The target is a histidine kinase from Pseudomonadota, possibly just one domain of it.

Target sequence: MAVVLVVDDEVGIATLLEDVLQDEGHRVLTASNGRQALDRIATERPDLILSDFMMPVMDGAALVSALSASPDLTDIPVILMSSLPEAAIAERCNGHAAFLRKPFNIFDVVETVAKLIPDAGGPADPEQ

Starting minibinder sequence: HNLRVRMTEKKENSAKFTVEVDGKRKEVTVDLSKAKRDKKEPGYGHVTQVVEVNGYRVKLWVQVYFKDGKIEVVSFYARARKIQ

In silico complex, binder last:
């Protein structure tokens, strides 16, 4: 079990990801933009952040930059999601741990999250 | 348990899956037109289907994309939990 912060300003995809990750045994926090994400991180530090790249107020590039500027937060892996190709993201952001291009495979989301979560007691995922 | 899920048929507004747990299988038809749409990414949606197979509750997530009046299945994922 890990604490996963899902950052997305759209309820539909955020709801899907929350449902899937909770069923995998994770505790899921949500935020609707990068500013709200930083507020949530200050209140409860997540083990991993799964964030949309294009968001109003504070986008995913700005979020990654803010985390990189804090020694206490720079180690939190960030997965970015976007319909843009990764090369376009790389012009603005290179501190992220992984990238998922939309449309993404739900299985790839689950696997990517599992690979990046610190192994501090193992995931509490029951046998399939 | 050994969970296997396969899409066996795709129609305009539905998709048929076989769900197998430890050798016992069940077919399920998912109504893709009932997918909940994503407002930010209006082409995407998802639908969740629950089926019981061989003493397990299997939850199936199906992600779809709406394009030019068509519904395409983008991905699907399933988990089985023993009924207790």
């Amino acid at each position: 079990m890990a604490v996963v912060l899902v950052v997305d300003d759209e309820v539909g995809i955020a709801t899907l990801l929350e449902d899937v990750l909770q069923d995998e045994g994770h505790r899921v926090l949500t935020a609707s933009n990068g500013r709200q994400a930083l507020d949530r991180i200050a209140t409860e530090r997540p083990d991993l952040i799964l964030s949309d790249f294009m968001m109003p107020v504070m986008d995913g590039a700005a979020l990654v930059s803010a985390l990189s500027a804090s020694p206490d937060l720079t180690d939190i892996p960030v997965i970015l999601m976007s319909s843009l190709p990764e090369a376009a993201i790389a012009e603005r952001c290179n501190g992220h741990a992984a990238f998922l291009r939309k449309p993404f495979n739900i299985f790839d989301v689950v696997e990517t999250v599992a690979k990046l979560i610190p192994d501090a007691g193992g995931p509490a995922d029951p046998e399939q | 348990h050994n969970l296997r899920v396969r899409m066996t048929e795709k129609k305009e507004n539905s998709a048929k899956f076989t769900v197998e747990v430890d050798g016992k299988r069940k077919e399920v038809t998912v109504d893709l037109s009932k997918a909940k749409r994503d407002k930010k990414e209006p082409g995407y949606g998802h639908v969740t289907q629950v089926v019981e197979v061989n003493g397990y509750r299997v939850k199936l997530w199906v992600q779809v994309y709406f394009k030019d009046g068509k519904i395409e299945v983008v991905s699907f994922y399933a988990r089985a939990r023993k009924i207790q």

All structures and binding outcomes here are computed predictions, not measurements.

## S75Y

How does S75Y, on the binder's sixth strand, affect the favourability of binding? It is predicted to go down relative to the starting design, which serves as the reference. S75 rests against target N105 and hydrogen-bonds to the backbone of I106. With tyrosine, no reliable bound arrangement emerges, perhaps because the ring cannot fit so close to the target's main chain.

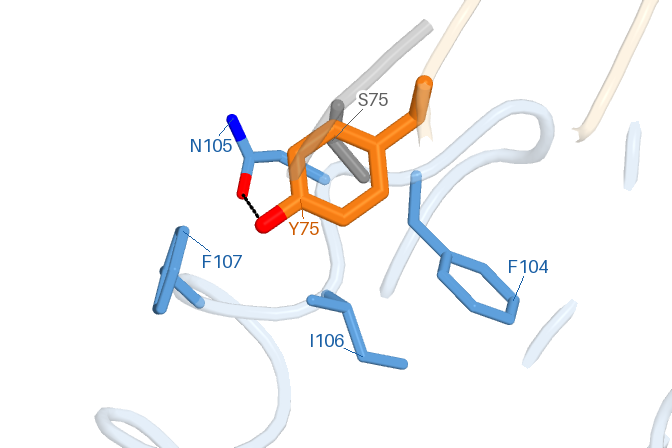
S75Y beside target F104, N105, I106 and F107, with the old side chain gray, the new one orange and target residues blue. These views use one predicted model apiece and draw its polar contacts as dashes; the text follows the consensus of the predictions, so the two can differ.

## E41K

If the loop replacement E41K is made, does binding suffer? Yes, it is predicted to. E41 has no lasting target contact in the reference, yet reversing its charge leaves the binder without a dependable pose. The contacts do not explain the loss.

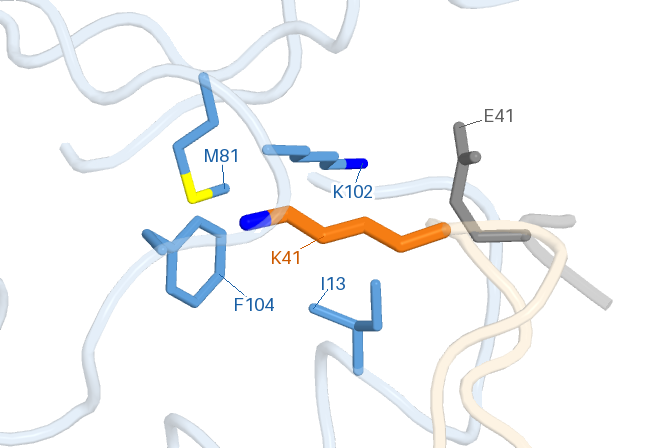
E41K laid onto the reference pose, with target I13, M81, K102 and F104.

## R37Y

Could R37Y, in the same loop, strengthen binding? Yes, modelled binding improves, and this design becomes the reference. R37 only grazes target G12, and Y37 has no consistent partner, so the benefit may be indirect. Binder Q63 gains a hydrogen bond to the target's F104 backbone and contact with N105, while binder W61 trades target L16 for I106. Binder S75 and Y77 lose their packing against target N105 and V20, respectively.

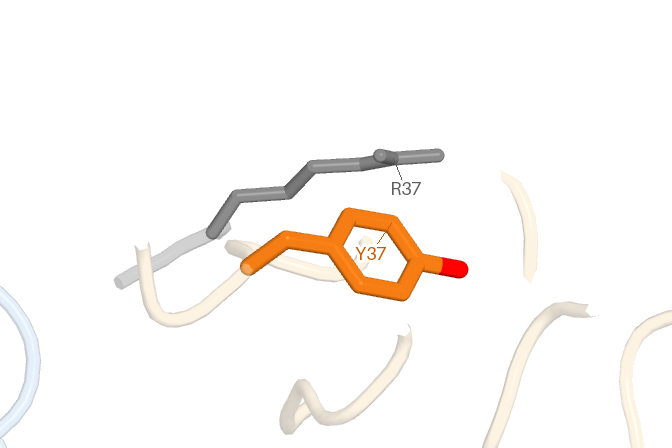
R37Y, with no target residue near enough to draw.

## V74T

What does V74T, on the sixth strand, do to affinity? It raises the predicted affinity, and joins R37Y in the reference. Threonine keeps valine's branched shape but exchanges a methyl for a hydroxyl. Neither side chain steadily touches the target here, so the contacts leave the gain unexplained.

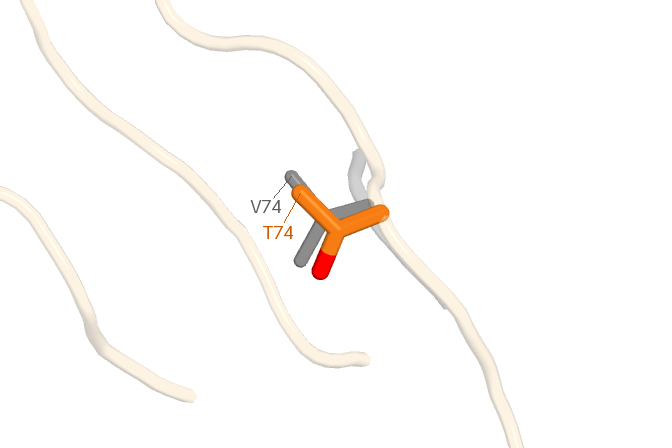
V74T, with no target residue within drawing range.

## Q63L

Does Q63L, on the fifth strand, give better affinity than the reference has? No, predicted affinity is far poorer. Q63 hydrogen-bonds to the backbone of target F104 and I106 and lies against N105 and I106. Leucine keeps only the nonpolar contact with I106. In this pose, glutamine's amide appears to satisfy backbone groups that a hydrocarbon cannot.

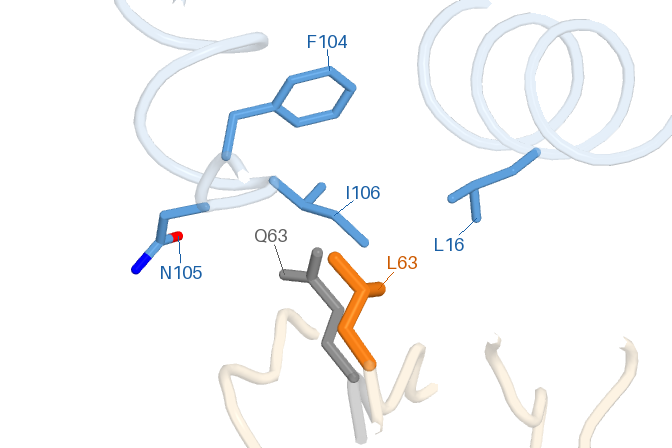
Q63L among target L16, F104, N105 and I106.

## R81E

What happens to complex formation with R81E, on the sixth strand? It is predicted to be strongly disfavoured. R81 forms a salt bridge with target D23, whereas the glutamate design cannot be placed reliably. The replacement probably turns attraction into repulsion at this acidic stretch of target helix.

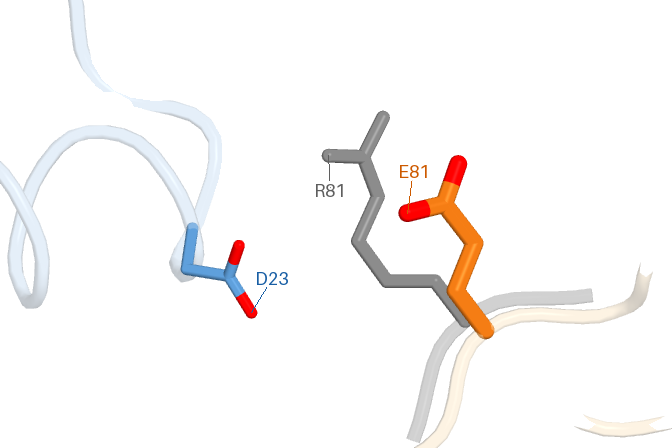
R81E next to target D23.

## K40R

How does the loop replacement K40R affect the favourability of binding? The computed favourability drops sharply. K40 forms salt bridges with target D9 and D52, hydrogen-bonds to the M54 backbone and leans on E10. Arginine retains the bridges and hydrogen bond, and no longer sits near the like charge of target K102, but loses the E10 packing. Its broad guanidinium group may fit less well than lysine's compact tip, though the contacts hardly account for so large a loss.

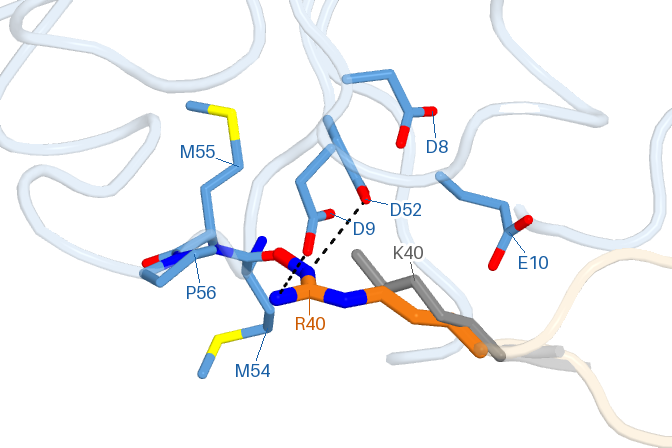
K40R with target D9, E10, D52 and M54.

## Y77W

If Y77W is made on the sixth strand, does binding suffer? Yes, modelled binding suffers greatly. Y77 sets its ring against target I106, F107 and V110 and hydrogen-bonds to E24. Tryptophan keeps I106 and F107 but loses V110 and E24. Tyrosine seems suited to this boundary, offering a ring to the hydrophobic patch and a hydroxyl to the neighbouring acid.

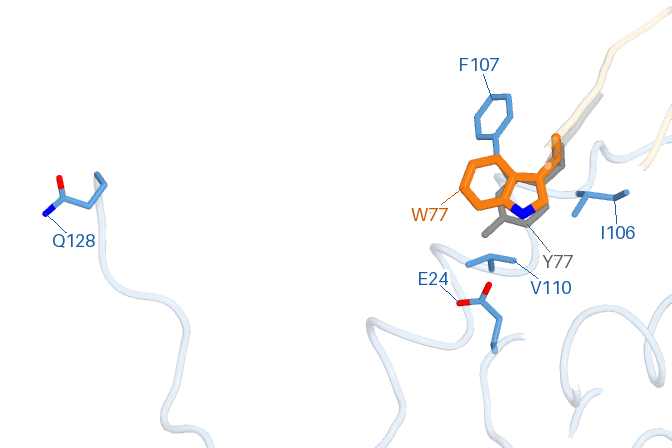
Y77W facing target E24, I106, F107 and V110.

## Y77I

Could Y77I boost binding? No, it is expected to reduce it severely. Where tyrosine links target E24 with the hydrophobic patch, isoleucine yields no trustworthy pose. It is shorter and has no hydroxyl, suggesting that hydrophobicity alone is insufficient here.

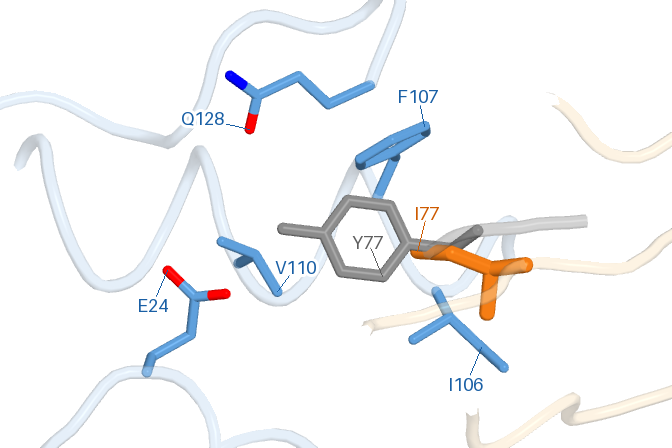
Y77I facing target E24, I106, F107 and V110.

## K40H

What does K40H do to affinity? It lowers the predicted affinity a great deal. Histidine preserves the packing against target E10 but gives up the salt bridges to D9 and D52 and the bond to the M54 backbone. Short and mostly uncharged at neutral pH, it probably lacks both the reach and the charge this site calls for. New contacts from binder R81 to target Q22 and D23 do not compensate.

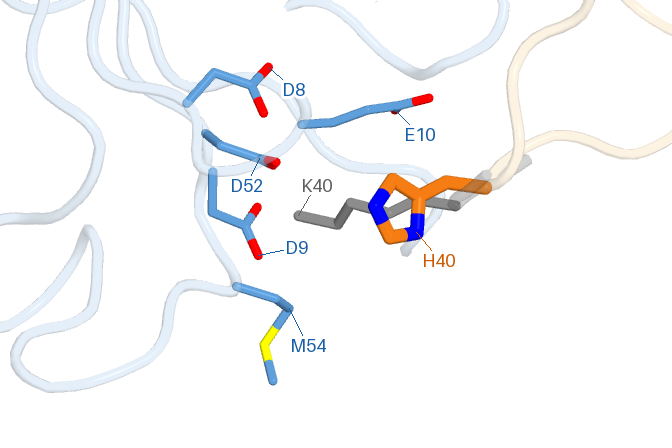
K40H with target D9, E10, D52 and M54.

## E41D

Does E41D give better affinity than the reference has? No, computed affinity is poorer. In the current reference, E41 hydrogen-bonds to target S83 and lies along K102. The shorter aspartate exchanges these contacts for a salt bridge with K102. Apparently that bridge is worth less than what glutamate's extra length provides.

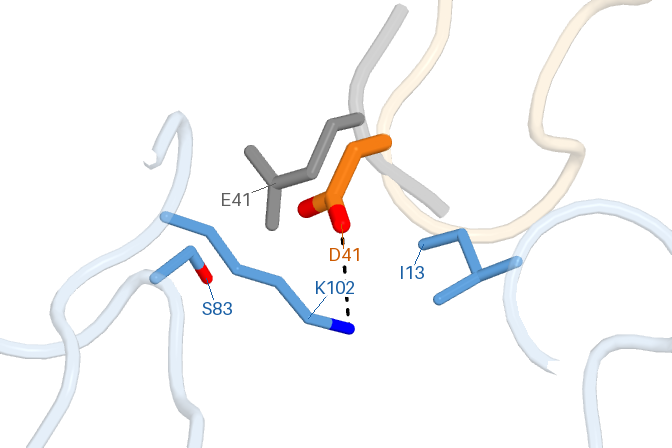
E41D near target I13, S83 and K102.

## Q63T

How does complex formation respond to Q63T? It is predicted to be much less favoured. Like leucine, threonine touches target I106 but loses the N105 contact and the backbone bonds to F104 and I106. Binder S75 picks up target N105 without rescuing the design. Being polar is seemingly of little use if the side chain cannot reach its partners.

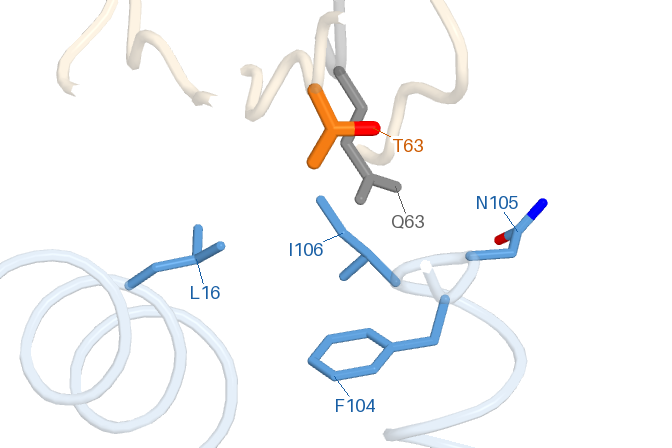
Q63T among target L16, F104, N105 and I106.

## H46G

How does H46G, on the fourth strand, affect the favourability of binding? It is predicted to fall steeply. H46 rests on target L16, while glycine only skims G12, I13 and L16, and the binder shifts. Binder Y44 gains a backbone hydrogen bond to target E10, and binder W61 and Y77 reach target F107 and N105, respectively. Meanwhile, binder D38 and K39 lose their packing against target I13 and E10. Removing the side chain plausibly leaves this helix face poorly covered and loosens the strand.

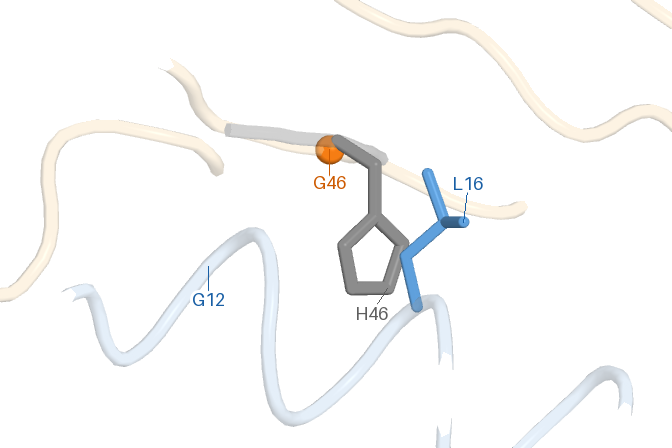
H46G with target G12 and L16, the old binder laid onto the new pose.

## H46P

If H46P is made, does binding suffer? No, predicted binding improves greatly, and this design becomes the reference. Where histidine meets only target L16, proline nestles against G12, T15 and L16. The binder shifts, and its Y44 gains a backbone hydrogen bond to target E10 plus packing against E10 and I13. Binder D38 leaves target I13 and the like charge of E10, and binder K39 also loses E10.

The glycine design shares that new hydrogen bond and those losses, so they cannot alone explain the gain. More likely, proline's compact ring fits the helix surface beside the tiny target G12, helped by the added Y44 packing, even though proline often disrupts strands.

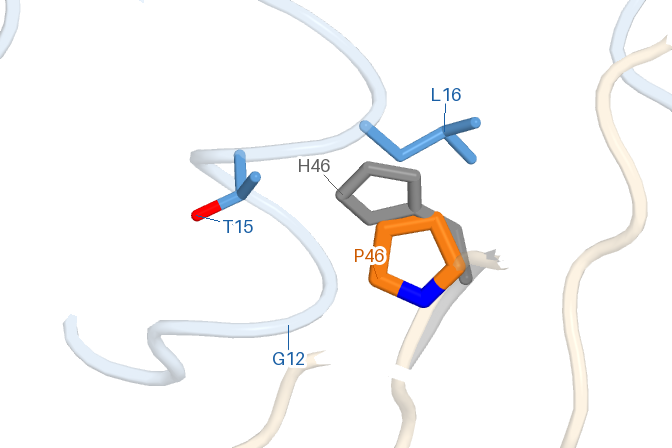
H46P with target G12, T15 and L16, the old binder laid onto the new pose.

## Y77R

Could Y77R tighten binding? No, it is expected to weaken it markedly. Arginine converts the hydrogen bond with target E24 into a salt bridge and still touches I106 and F107, but loses V20 and V110, which tyrosine covers in this pose. Binder Y44 and R79 also lose packing against target E10 and E24, respectively. A charge pair seems a poor substitute for the ring's fit.

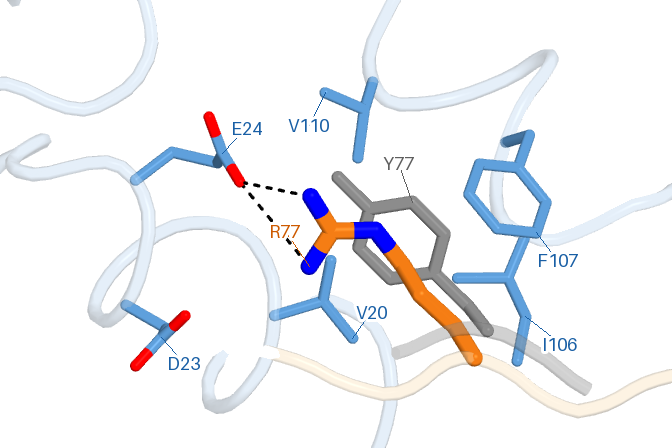
Y77R with target V20, E24, I106, F107 and V110.

## Q63L with P46 present

Does Q63L give better affinity than the reference that now carries P46? No, predicted affinity is about equal, and the reference keeps Q63. In the shifted pose, glutamine merely touches target L16, while leucine meets L16 and F104. This position no longer has backbone hydrogen bonds to lose, which probably explains why a once costly replacement is tolerated.

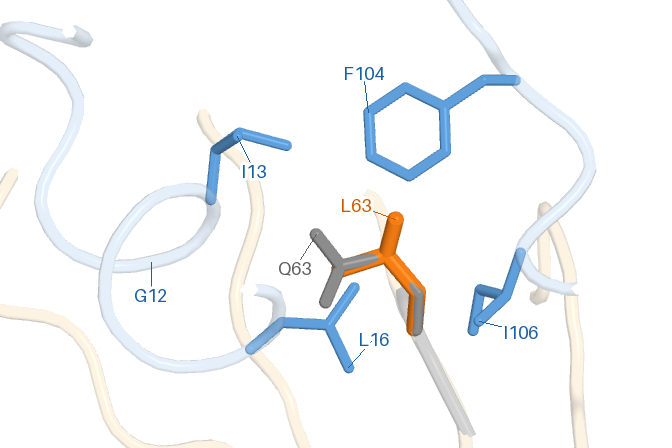
Q63L with target G12, I13, L16, F104 and I106.

## R81Y

What does R81Y do to affinity? It lowers the modelled affinity. R81 engages target D23 through a salt bridge and a bond to its backbone, whereas tyrosine offers only a hydrogen bond. Binder R79 also loses its bridge to D23, although binder K59 gains one. Together with R81E, this suggests a preference for positive charge here.

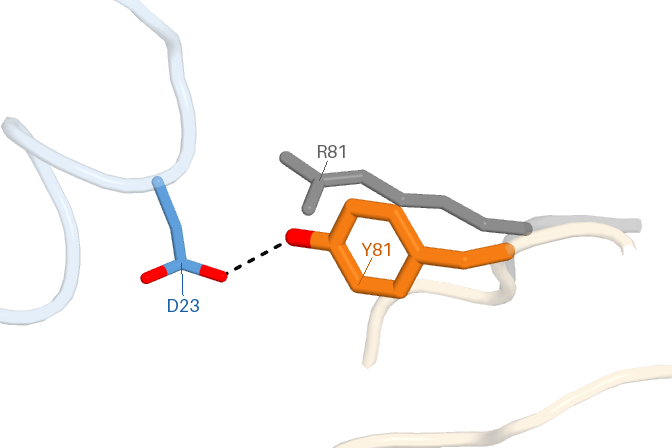
R81Y next to target D23.

## F76A

What does F76A, on the sixth strand, mean for complex formation? It is predicted to be strongly disfavoured. F76 only brushes target I106, and alanine makes no lasting contact. Elsewhere, binder Y44 loses its backbone bond to target E10, and binder T74 and S75 lose packing against target P103 and I106, respectively. The phenyl ring may support the binder structure that positions those residues.

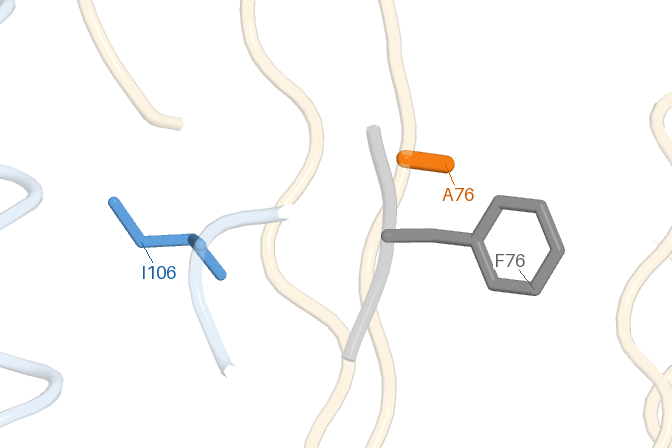
F76A near target I106.

## What the predictions favour

The best design carries R37Y, V74T and H46P, and is predicted to bind far better than the starting design.

Final sequence: HNLRVRMTEKKENSAKFTVEVDGKRKEVTVDLSKAKYDKKEPGYGPVTQVVEVNGYRVKLWVQVYFKDGKIEVTSFYARARKIQ

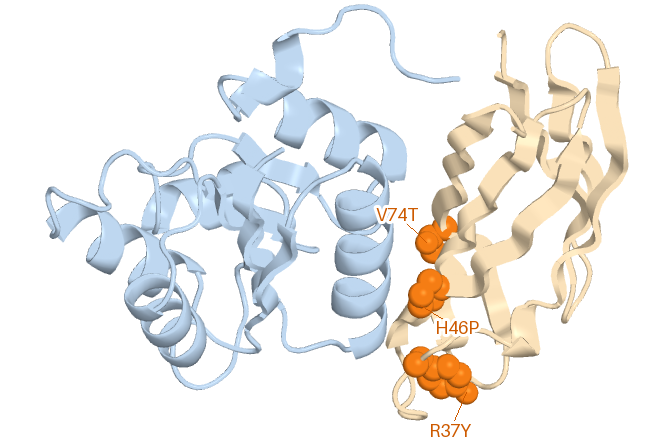
The whole final complex, with the target pale blue, the binder pale orange and side chains that differ from the start as orange spheres.

The predictions favour a binder sheet fitted closely against the target's helices. Binder position 46 suits a compact proline against target G12, T15 and L16, with binder Y44 covering target E10, I13 and P103. Binder W61, never replaced here, spans target L16, D19, V20 and D23. At binder position 77, tyrosine beats every alternative tried, joining target V20, I106, F107 and V110 to a hydrogen bond with E24.

The target's acidic D19, D23 and E24 pair with positive side chains at binder K59, R79 and R81. A small serine at binder 75 bonds to the target's I106 backbone, flanked by T74, which ends up against target P103, and the apparently structural F76. In the binder loop, Y37, K40 and E41 are preferred, although they are tested only before the pose shifts and are not among the final contacts.

The predictions argue against a bulky ring at binder 75, stripping the side chain at 46 or 76, removing the positive charge at 81, and trading good packing for a salt bridge. Binder position 63 favours glutamine while it bonds to the target backbone and accepts leucine once it no longer does, so each replacement is best judged in the current pose.